Our target is a DUF4286 domain-containing protein from Vibrio, with this sequence: MILYEVNLSISNEIADDYMAWLKPHIQAMLKFEGFIKAELYQNTEQEDDKTNIVASYYVDNEDNLQAYINEMSADMRADGIKRFGDKCVATRRILKLTNTYTSGDNSAHI

We start from this 67-residue minibinder: SRELREFFKLISPYYKRIKPIAKEAIEKSRNADEAHELFKRLAKERGIPYLLSRATFRKLYEYLQNP

Modelled complex:
Amino acid sequence: MILYEVNLSISNEIADDYMAWLKPHIQAMLKFEGFIKAELYQNTEQEDDKTNIVASYYVDNEDNLQAYINEMSADMRADGIKRFGDKCVATRRILKLTNTYTSGDNSAHI
Amino acid sequence: SRELREFFKLISPYYKRIKPIAKEAIEKSRNADEAHELFKRLAKERGIPYLLSRATFRKLYEYLQNP
Repeated sequence: MILYEVNLSISNEIADDYMAWLKPHIQAMLKFEGFIKAELYQNTEQEDDKTNIVASYYVDNEDNLQAYINEMSADMRADGIKRFGDKCVATRRILKLTNTYTSGDNSAHI
Repeated sequence: SRELREFFKLISPYYKRIKPIAKEAIEKSRNADEAHELFKRLAKERGIPYLLSRATFRKLYEYLQNP
């Protein structure tokens, strides 16, 4: 499982318009092979003139994410840049799930 | 469907490459699952990356048969 994390710093001036665009854009992202689900988070740390959002995409493997990045990511990003310019700044991370722990699973040890 | 048309407009360069392959696979197949498997083989043979989910291909299968 791969986490494709898109961190968005959105000027408050355009935040409502951006979110109205972003939600259908996320649905479009989920049409690509291996994109399992997406989650939206608002960062609880305050900035004076920004809304900070994280769009987290869950992708089944690295090959499917890399295919998207190589073939489609420029086109998908260009749509947002055309609409909002530099009033939204995005940074991206790619994380691989290595381990999962749950609060009720304390019996296992090695 | 309007949602599907908007998606393929967004990714127009890729869609132009795959549309004729999808039409060929659909024509030679009896159902969406068979068409999907044939589409993947044809795309691979022609050096075109396979980027659509199975669910999205099924929507394309229906759309191209009943536009």

The site on the target combines a hydrophobic patch, including Ala28, Phe32, Met72 and Met76, with charged Lys31, Glu33, Glu71, Asp75 and Asp79. The binder's first helix covers the patch with Phe7, Leu10, Ile11 and Tyr14. Its loop makes backbone hydrogen bonds through Leu51 and Ser53, and its third helix passes the target's Lys31. All the structures and binding effects we discuss are computed, not measured.

Our first trial combines Leu10→Gly in the first helix with Arg54→Asp, and the modelled interaction gets far weaker. Leu10 rests against the target's Met76 and Asp79, while Arg54 only grazes Glu33. The variant cannot be placed reliably. Lost packing, a floppier helix or repulsion between acids could each contribute.

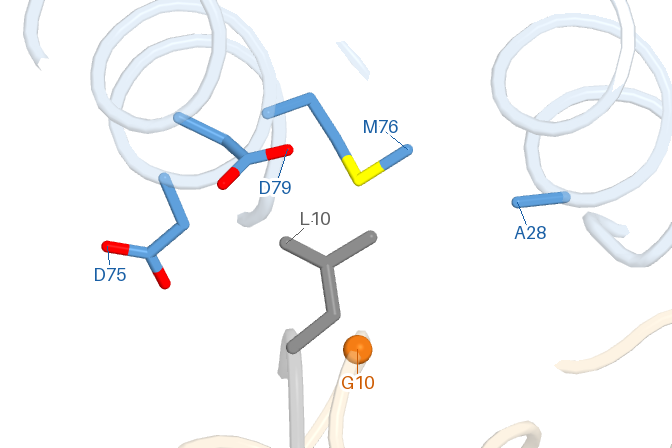
Leu10→Gly is overlaid on the earlier pose, with the old side chain gray, the new residue orange, and target Ala28, Asp75, Met76 and Asp79 blue. Each close-up shows one of several predicted models, with close polar atoms joined by dashes; only those that persist from model to model count as bonds in the text.

Next comes Pro13→Arg in the first helix, which makes the modelled interaction far stronger. Proline hardly reaches the target's Asp75, whereas arginine forms a salt bridge with it and hydrogen-bonds to the backbone of Glu71. A long, positive side chain seems to suit this acidic edge, and removing proline may also steady the helix. We carry it forward.

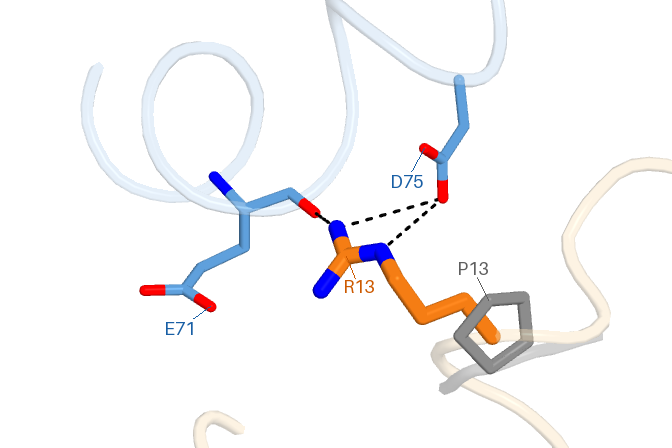
Pro13→Arg is shown with target Glu71 and Asp75.

With Leu10→Asp and Tyr14→Phe, the modelled interaction becomes much weaker, so we keep neither. No dependable pose emerges. Aspartate would put a negative charge against the target's Met76 and Asp79, a plausible penalty, but we cannot separate that from Tyr14 losing its hydroxyl near Met72.

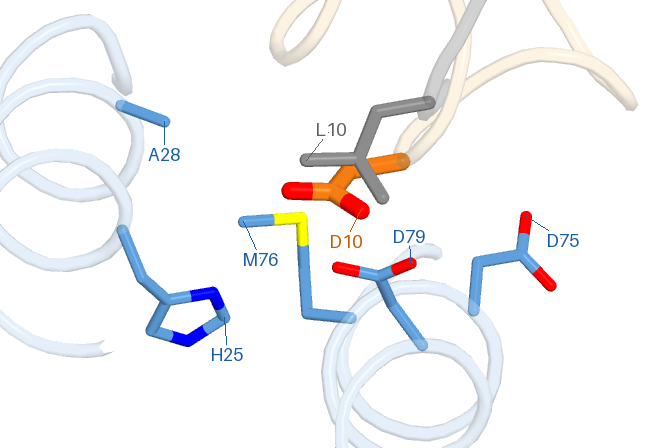
Leu10→Asp is overlaid on the earlier pose near target Asp75, Met76 and Asp79.

Now take Tyr50→Ala in the loop and Lys59→Glu in the third helix. The modelled interaction gets stronger. Position 50 only brushes the target's Glu33 before and after. At position 59, a positive charge beside the target's Lys31 gives way to a salt bridge with it. That is an appealing explanation, although neither replacement is isolated. Both join the best design so far.

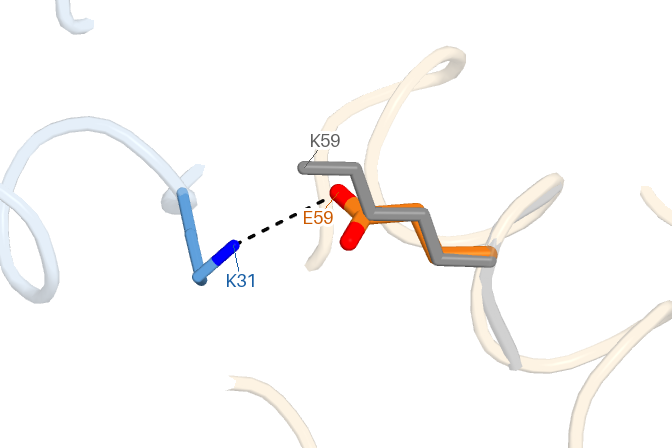
Lys59→Glu appears beside target Lys31.

In the loop, Leu51→Phe and Ser53→Ala together weaken the modelled interaction greatly, and we drop them. Leu51 nestles against the target's Ala67, Glu71 and Met72 and pairs backbones with Glu33. Ser53 bonds to the backbone of the target's Lys31 through both its own backbone and its hydroxyl. The variant's placement is uncertain, but alanine lacks that hydroxyl, and phenylalanine may be too bulky.

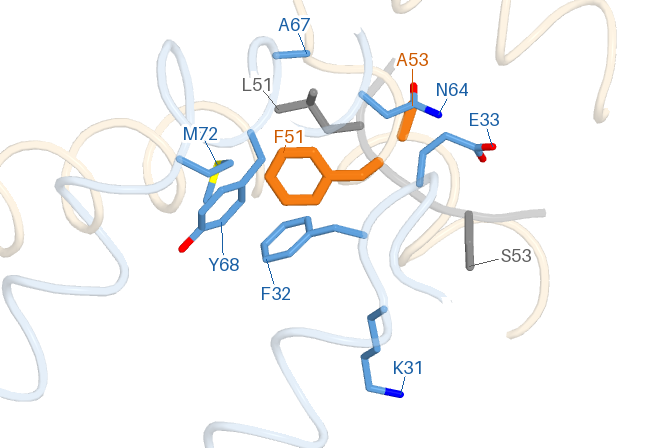
Leu51→Phe and Ser53→Ala are overlaid on the earlier pose near target Lys31, Glu33, Ala67 and Met72.

Lys23→Glu, in the first helix, leaves the modelled interaction about the same and is not kept. Neither residue makes lasting contact with the target, which probably explains why reversing the charge matters so little.

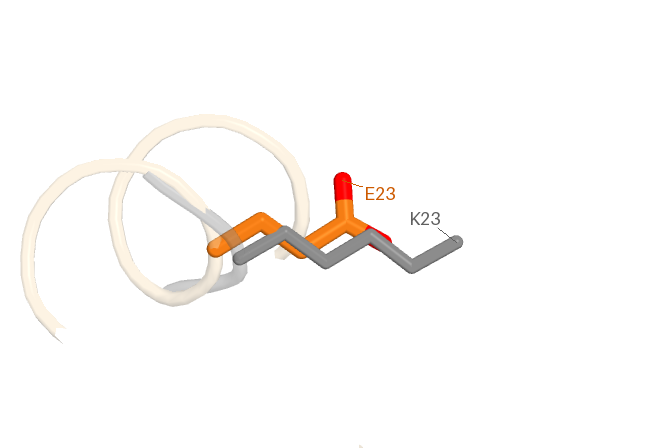
Lys23→Glu is shown with no target residue nearby.

Pairing Pro49→Gly in the loop with Thr56→Ala in the third helix gives a weaker modelled interaction. Glycine trades proline's packing against the target's Glu71 for a backbone hydrogen bond. Alanine still touches the target's Lys31 but loses threonine's bond to its backbone. Elsewhere, binder Lys40 and Ala50 gain contacts, while Ile11, Arg17 and Leu51 lose some. A looser loop or the missing hydroxyl could be responsible, and we keep neither replacement.

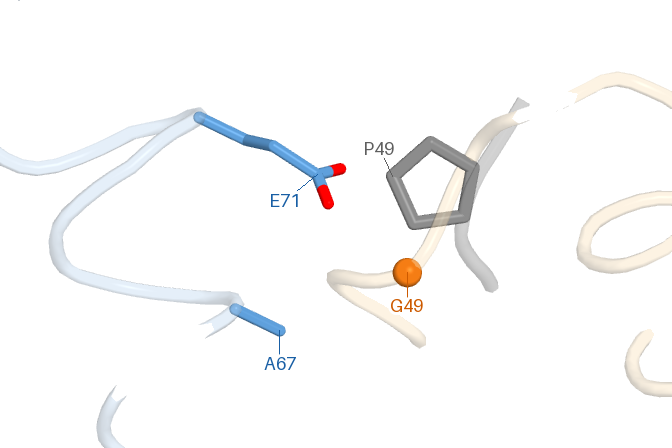
Pro49→Gly is shown with target Ala67 and Glu71.

The next trial joins Leu10→Val to Thr56→Glu, and the modelled interaction is far weaker, so both are set aside. Without a trustworthy pose, we can only infer that valine may fall short of the target's Met76 and Asp79, and that glutamate cannot reproduce threonine's bond to the Lys31 backbone.

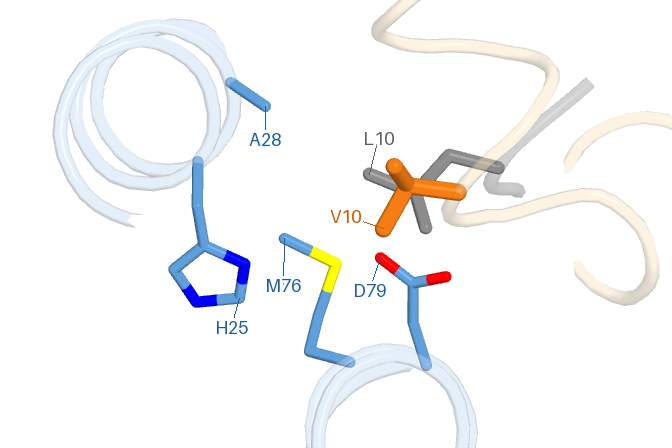
Leu10→Val appears with target His25, Ala28, Met76 and Asp79.

What about Ile11→Phe in the first helix with Leu52→Lys in the loop? The modelled interaction gets much weaker. Phenylalanine keeps isoleucine's contacts with the target's Phe32 and Met72 and adds Met76. Lysine, replacing a scarcely engaged leucine, bonds to the target backbone at Leu30, Lys31 and Phe35. But the binder shifts: Leu10 leaves the target's Met76, and Leu51 loses Ala67 and its backbone bond to Glu33. The new contacts apparently cannot repay those losses, and we discard the pair.

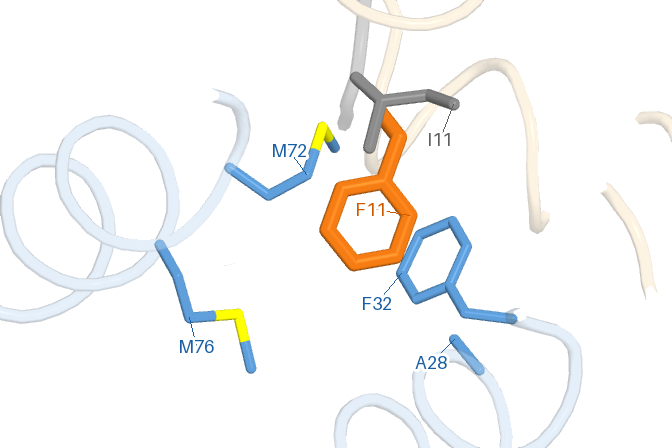
Ile11→Phe is shown among target Ala28, Phe32, Met72 and Met76.

Phe7→Leu, alone in the first helix, weakens the modelled interaction. The ring spans the target's Ala28, Lys31 and Phe32. Leucine exchanges Ala28 for Met76, and binder Ile11 moves from Phe32 to Met76. The broad ring seems to fit this surface better, so it stays.

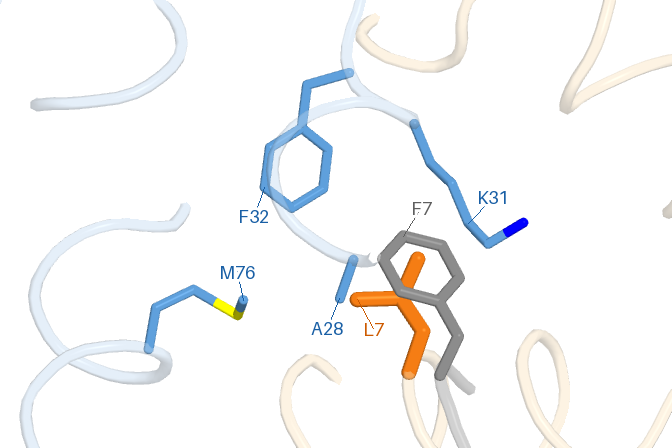
Phe7→Leu appears with target Ala28, Lys31, Phe32 and Met76.

When we combine Phe7→Tyr with Pro49→Arg, the modelled interaction gets weaker, and neither is retained. Tyrosine keeps the target's Ala28 and Lys31 but loses Phe32. Arginine leaves Glu71 for a salt bridge with the target's Asp63, a hydrogen bond to Asn64 and packing against Ala67. Poorer ring packing may be the cost, though this trial alone cannot tell us.

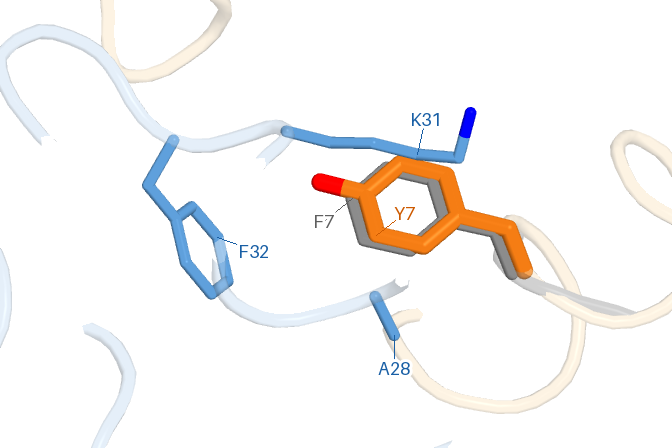
Phe7→Tyr is shown with target Ala28, Lys31 and Phe32.

With Leu51→Lys, the modelled interaction weakens sharply. The backbone bond to the target's Glu33 and the contact with Ala67 survive, but packing against Glu71 and Met72 disappears, and binder Ile11 loses Met72 too. Despite the nearby acids, this spot appears to need a hydrophobic side chain. Leucine stays.

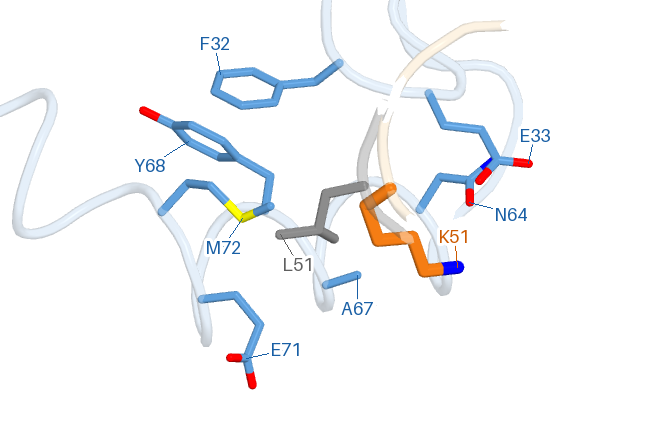
Leu51→Lys appears among target Glu33, Ala67, Glu71 and Met72.

Tyr14→Phe together with Ser53→Asp makes the modelled interaction far weaker, and we pass over both. No clear pose is found. Aspartate cannot donate serine's side-chain hydrogen bond to the backbone of the target's Lys31, which could explain this, though the change beside the target's Met72 at position 14 may also matter.

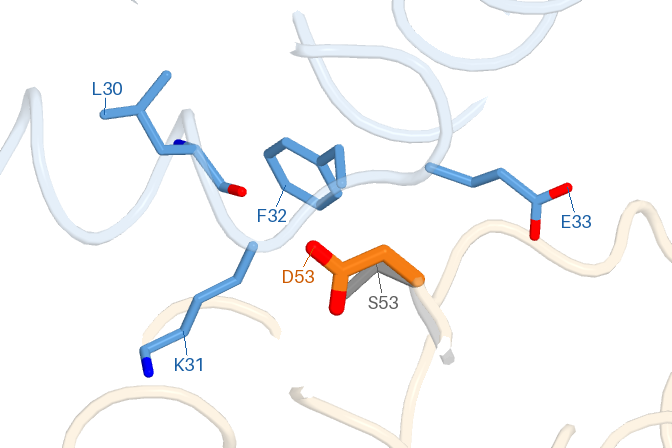
Ser53→Asp is shown with target Leu30, Lys31, Phe32 and Glu33.

Ser12→Gly yields a weaker modelled interaction, so serine remains. Contacts do not explain this, since neither residue steadily touches the target. Glycine may make the first helix less stable.

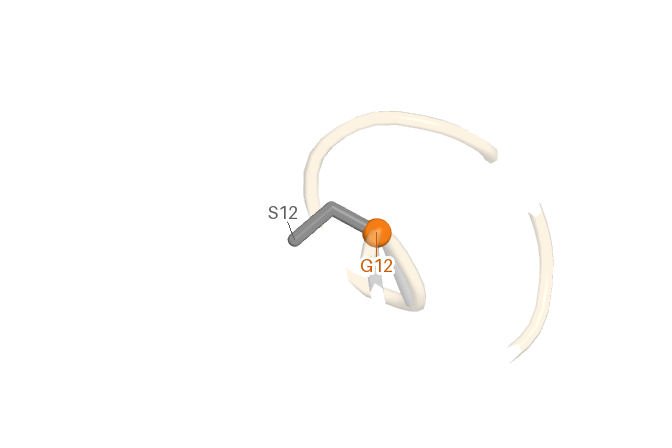
Ser12→Gly is shown with no target residue in range.

Now we try Thr56→Glu by itself, and the modelled interaction is far weaker. The binder has no reliable placement. An acid near the target's Lys31 sounds attractive, but threonine bonds to that residue's backbone, where a longer, charged group probably fits badly. We keep threonine. This replacement could also account for the earlier result with Leu10→Val, leaving valine's effect unknown.

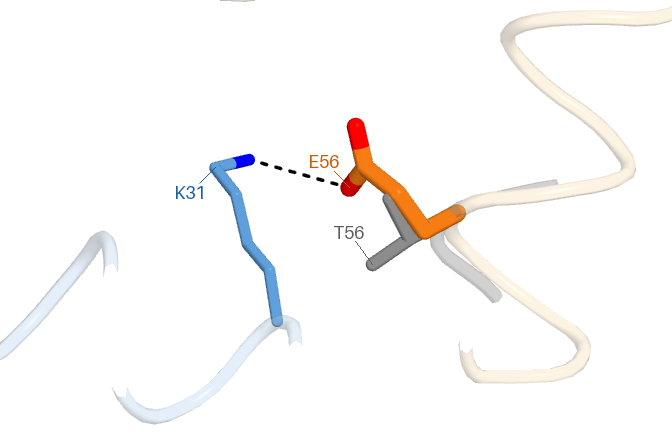
Thr56→Glu appears beside target Lys31.

For Arg13→Asn with Leu52→Asn, the modelled interaction gets much weaker, and we take neither. The pose is unresolved. Asparagine cannot preserve arginine's salt bridge to the target's Asp75, a likely cost. Leu52 only skims the target's Lys31 and Glu33, but its replacement might disturb the loop.

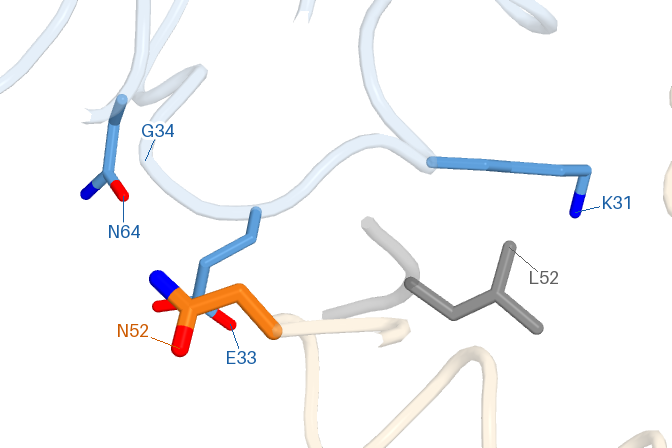
Leu52→Asn is overlaid on the earlier pose near target Lys31, Glu33, Gly34 and Asn64.

After Gln65→Lys in the third helix, the modelled interaction is essentially unchanged. That fits a position with no persistent target contact in either form, and glutamine stays.

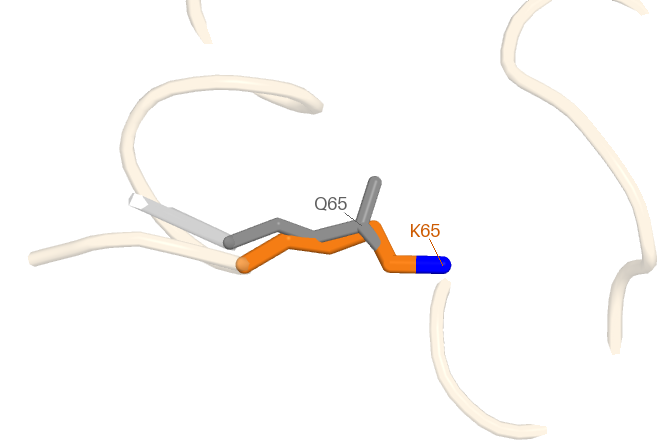
Gln65→Lys is shown without any nearby target residue.

Phe8→Leu in the first helix and Ala43→Leu in the second make the modelled interaction stronger. Neither position steadily touches the target before or after, so the contacts offer no explanation. Better packing within the binder is one possibility. Both enter the best design so far.

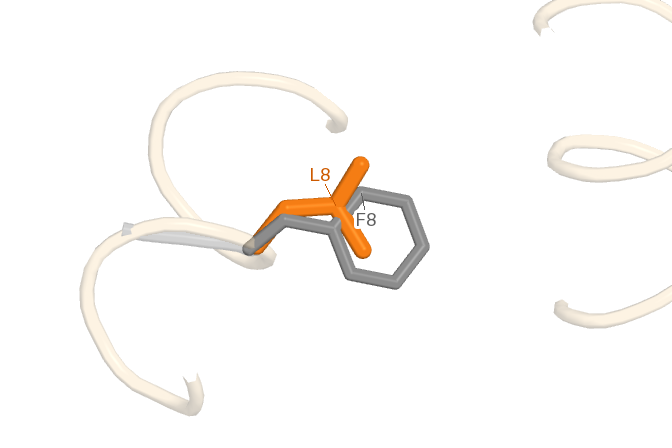
Phe8→Leu appears with no target residue close enough to draw.

Combining Pro49→Arg with Gln65→Lys leaves the modelled interaction about where it is, and we adopt neither. Arginine again trades the target's Glu71 for Asp63, Asn64 and Ala67, apparently an even exchange, while position 65 stays out of contact. This points toward Phe7→Tyr as the earlier liability, although the surrounding design now differs.

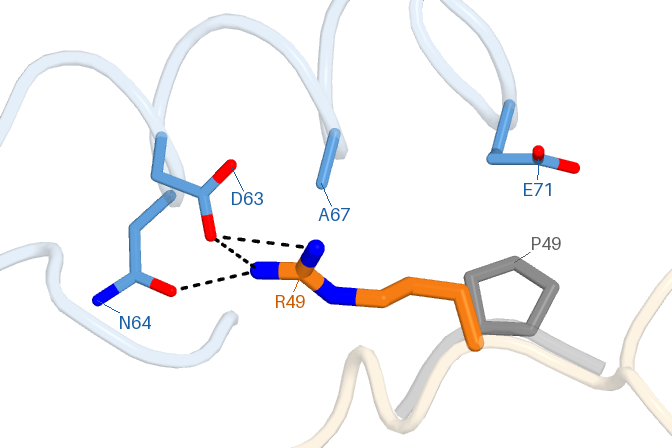
Pro49→Arg is shown with target Asp63, Asn64, Ala67 and Glu71.

The best design overall carries Phe8→Leu, Pro13→Arg, Ala43→Leu, Tyr50→Ala and Lys59→Glu. Its modelled interaction is far stronger than that of the start, and its interface is predicted with confidence. Here is its sequence: SRELREFLKLISRYYKRIKPIAKEAIEKSRNADEAHELFKRLLKERGIPALLSRATFRELYEYLQNP

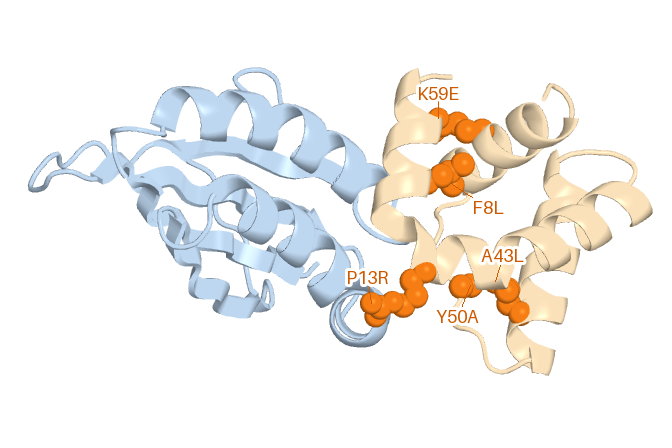
The whole complex shows the target in pale blue and the binder in pale orange, with side chains that differ from the start as orange spheres.

So what does this target want? On the binder's first helix, the predictions favor a hydrophobic face, with Phe7 across the target's Ala28, Lys31 and Phe32, supported by Leu10, Ile11 and Tyr14, although those three are only ever replaced in pairs of edits. They favor Arg13 facing the target's Asp75 and, less certainly, Glu59 facing Lys31. In the loop they favor hydrophobic Leu51, pairing backbones with the target's Glu33, while the small hydroxyl side chains of Ser53 and nearby Thr56 bond to the Lys31 backbone.

The predictions argue against lysine at binder position 51, acids in place of those hydroxyls, glycine in the first helix, and extra contacts that come at the price of pulling the loop away from its backbone partners.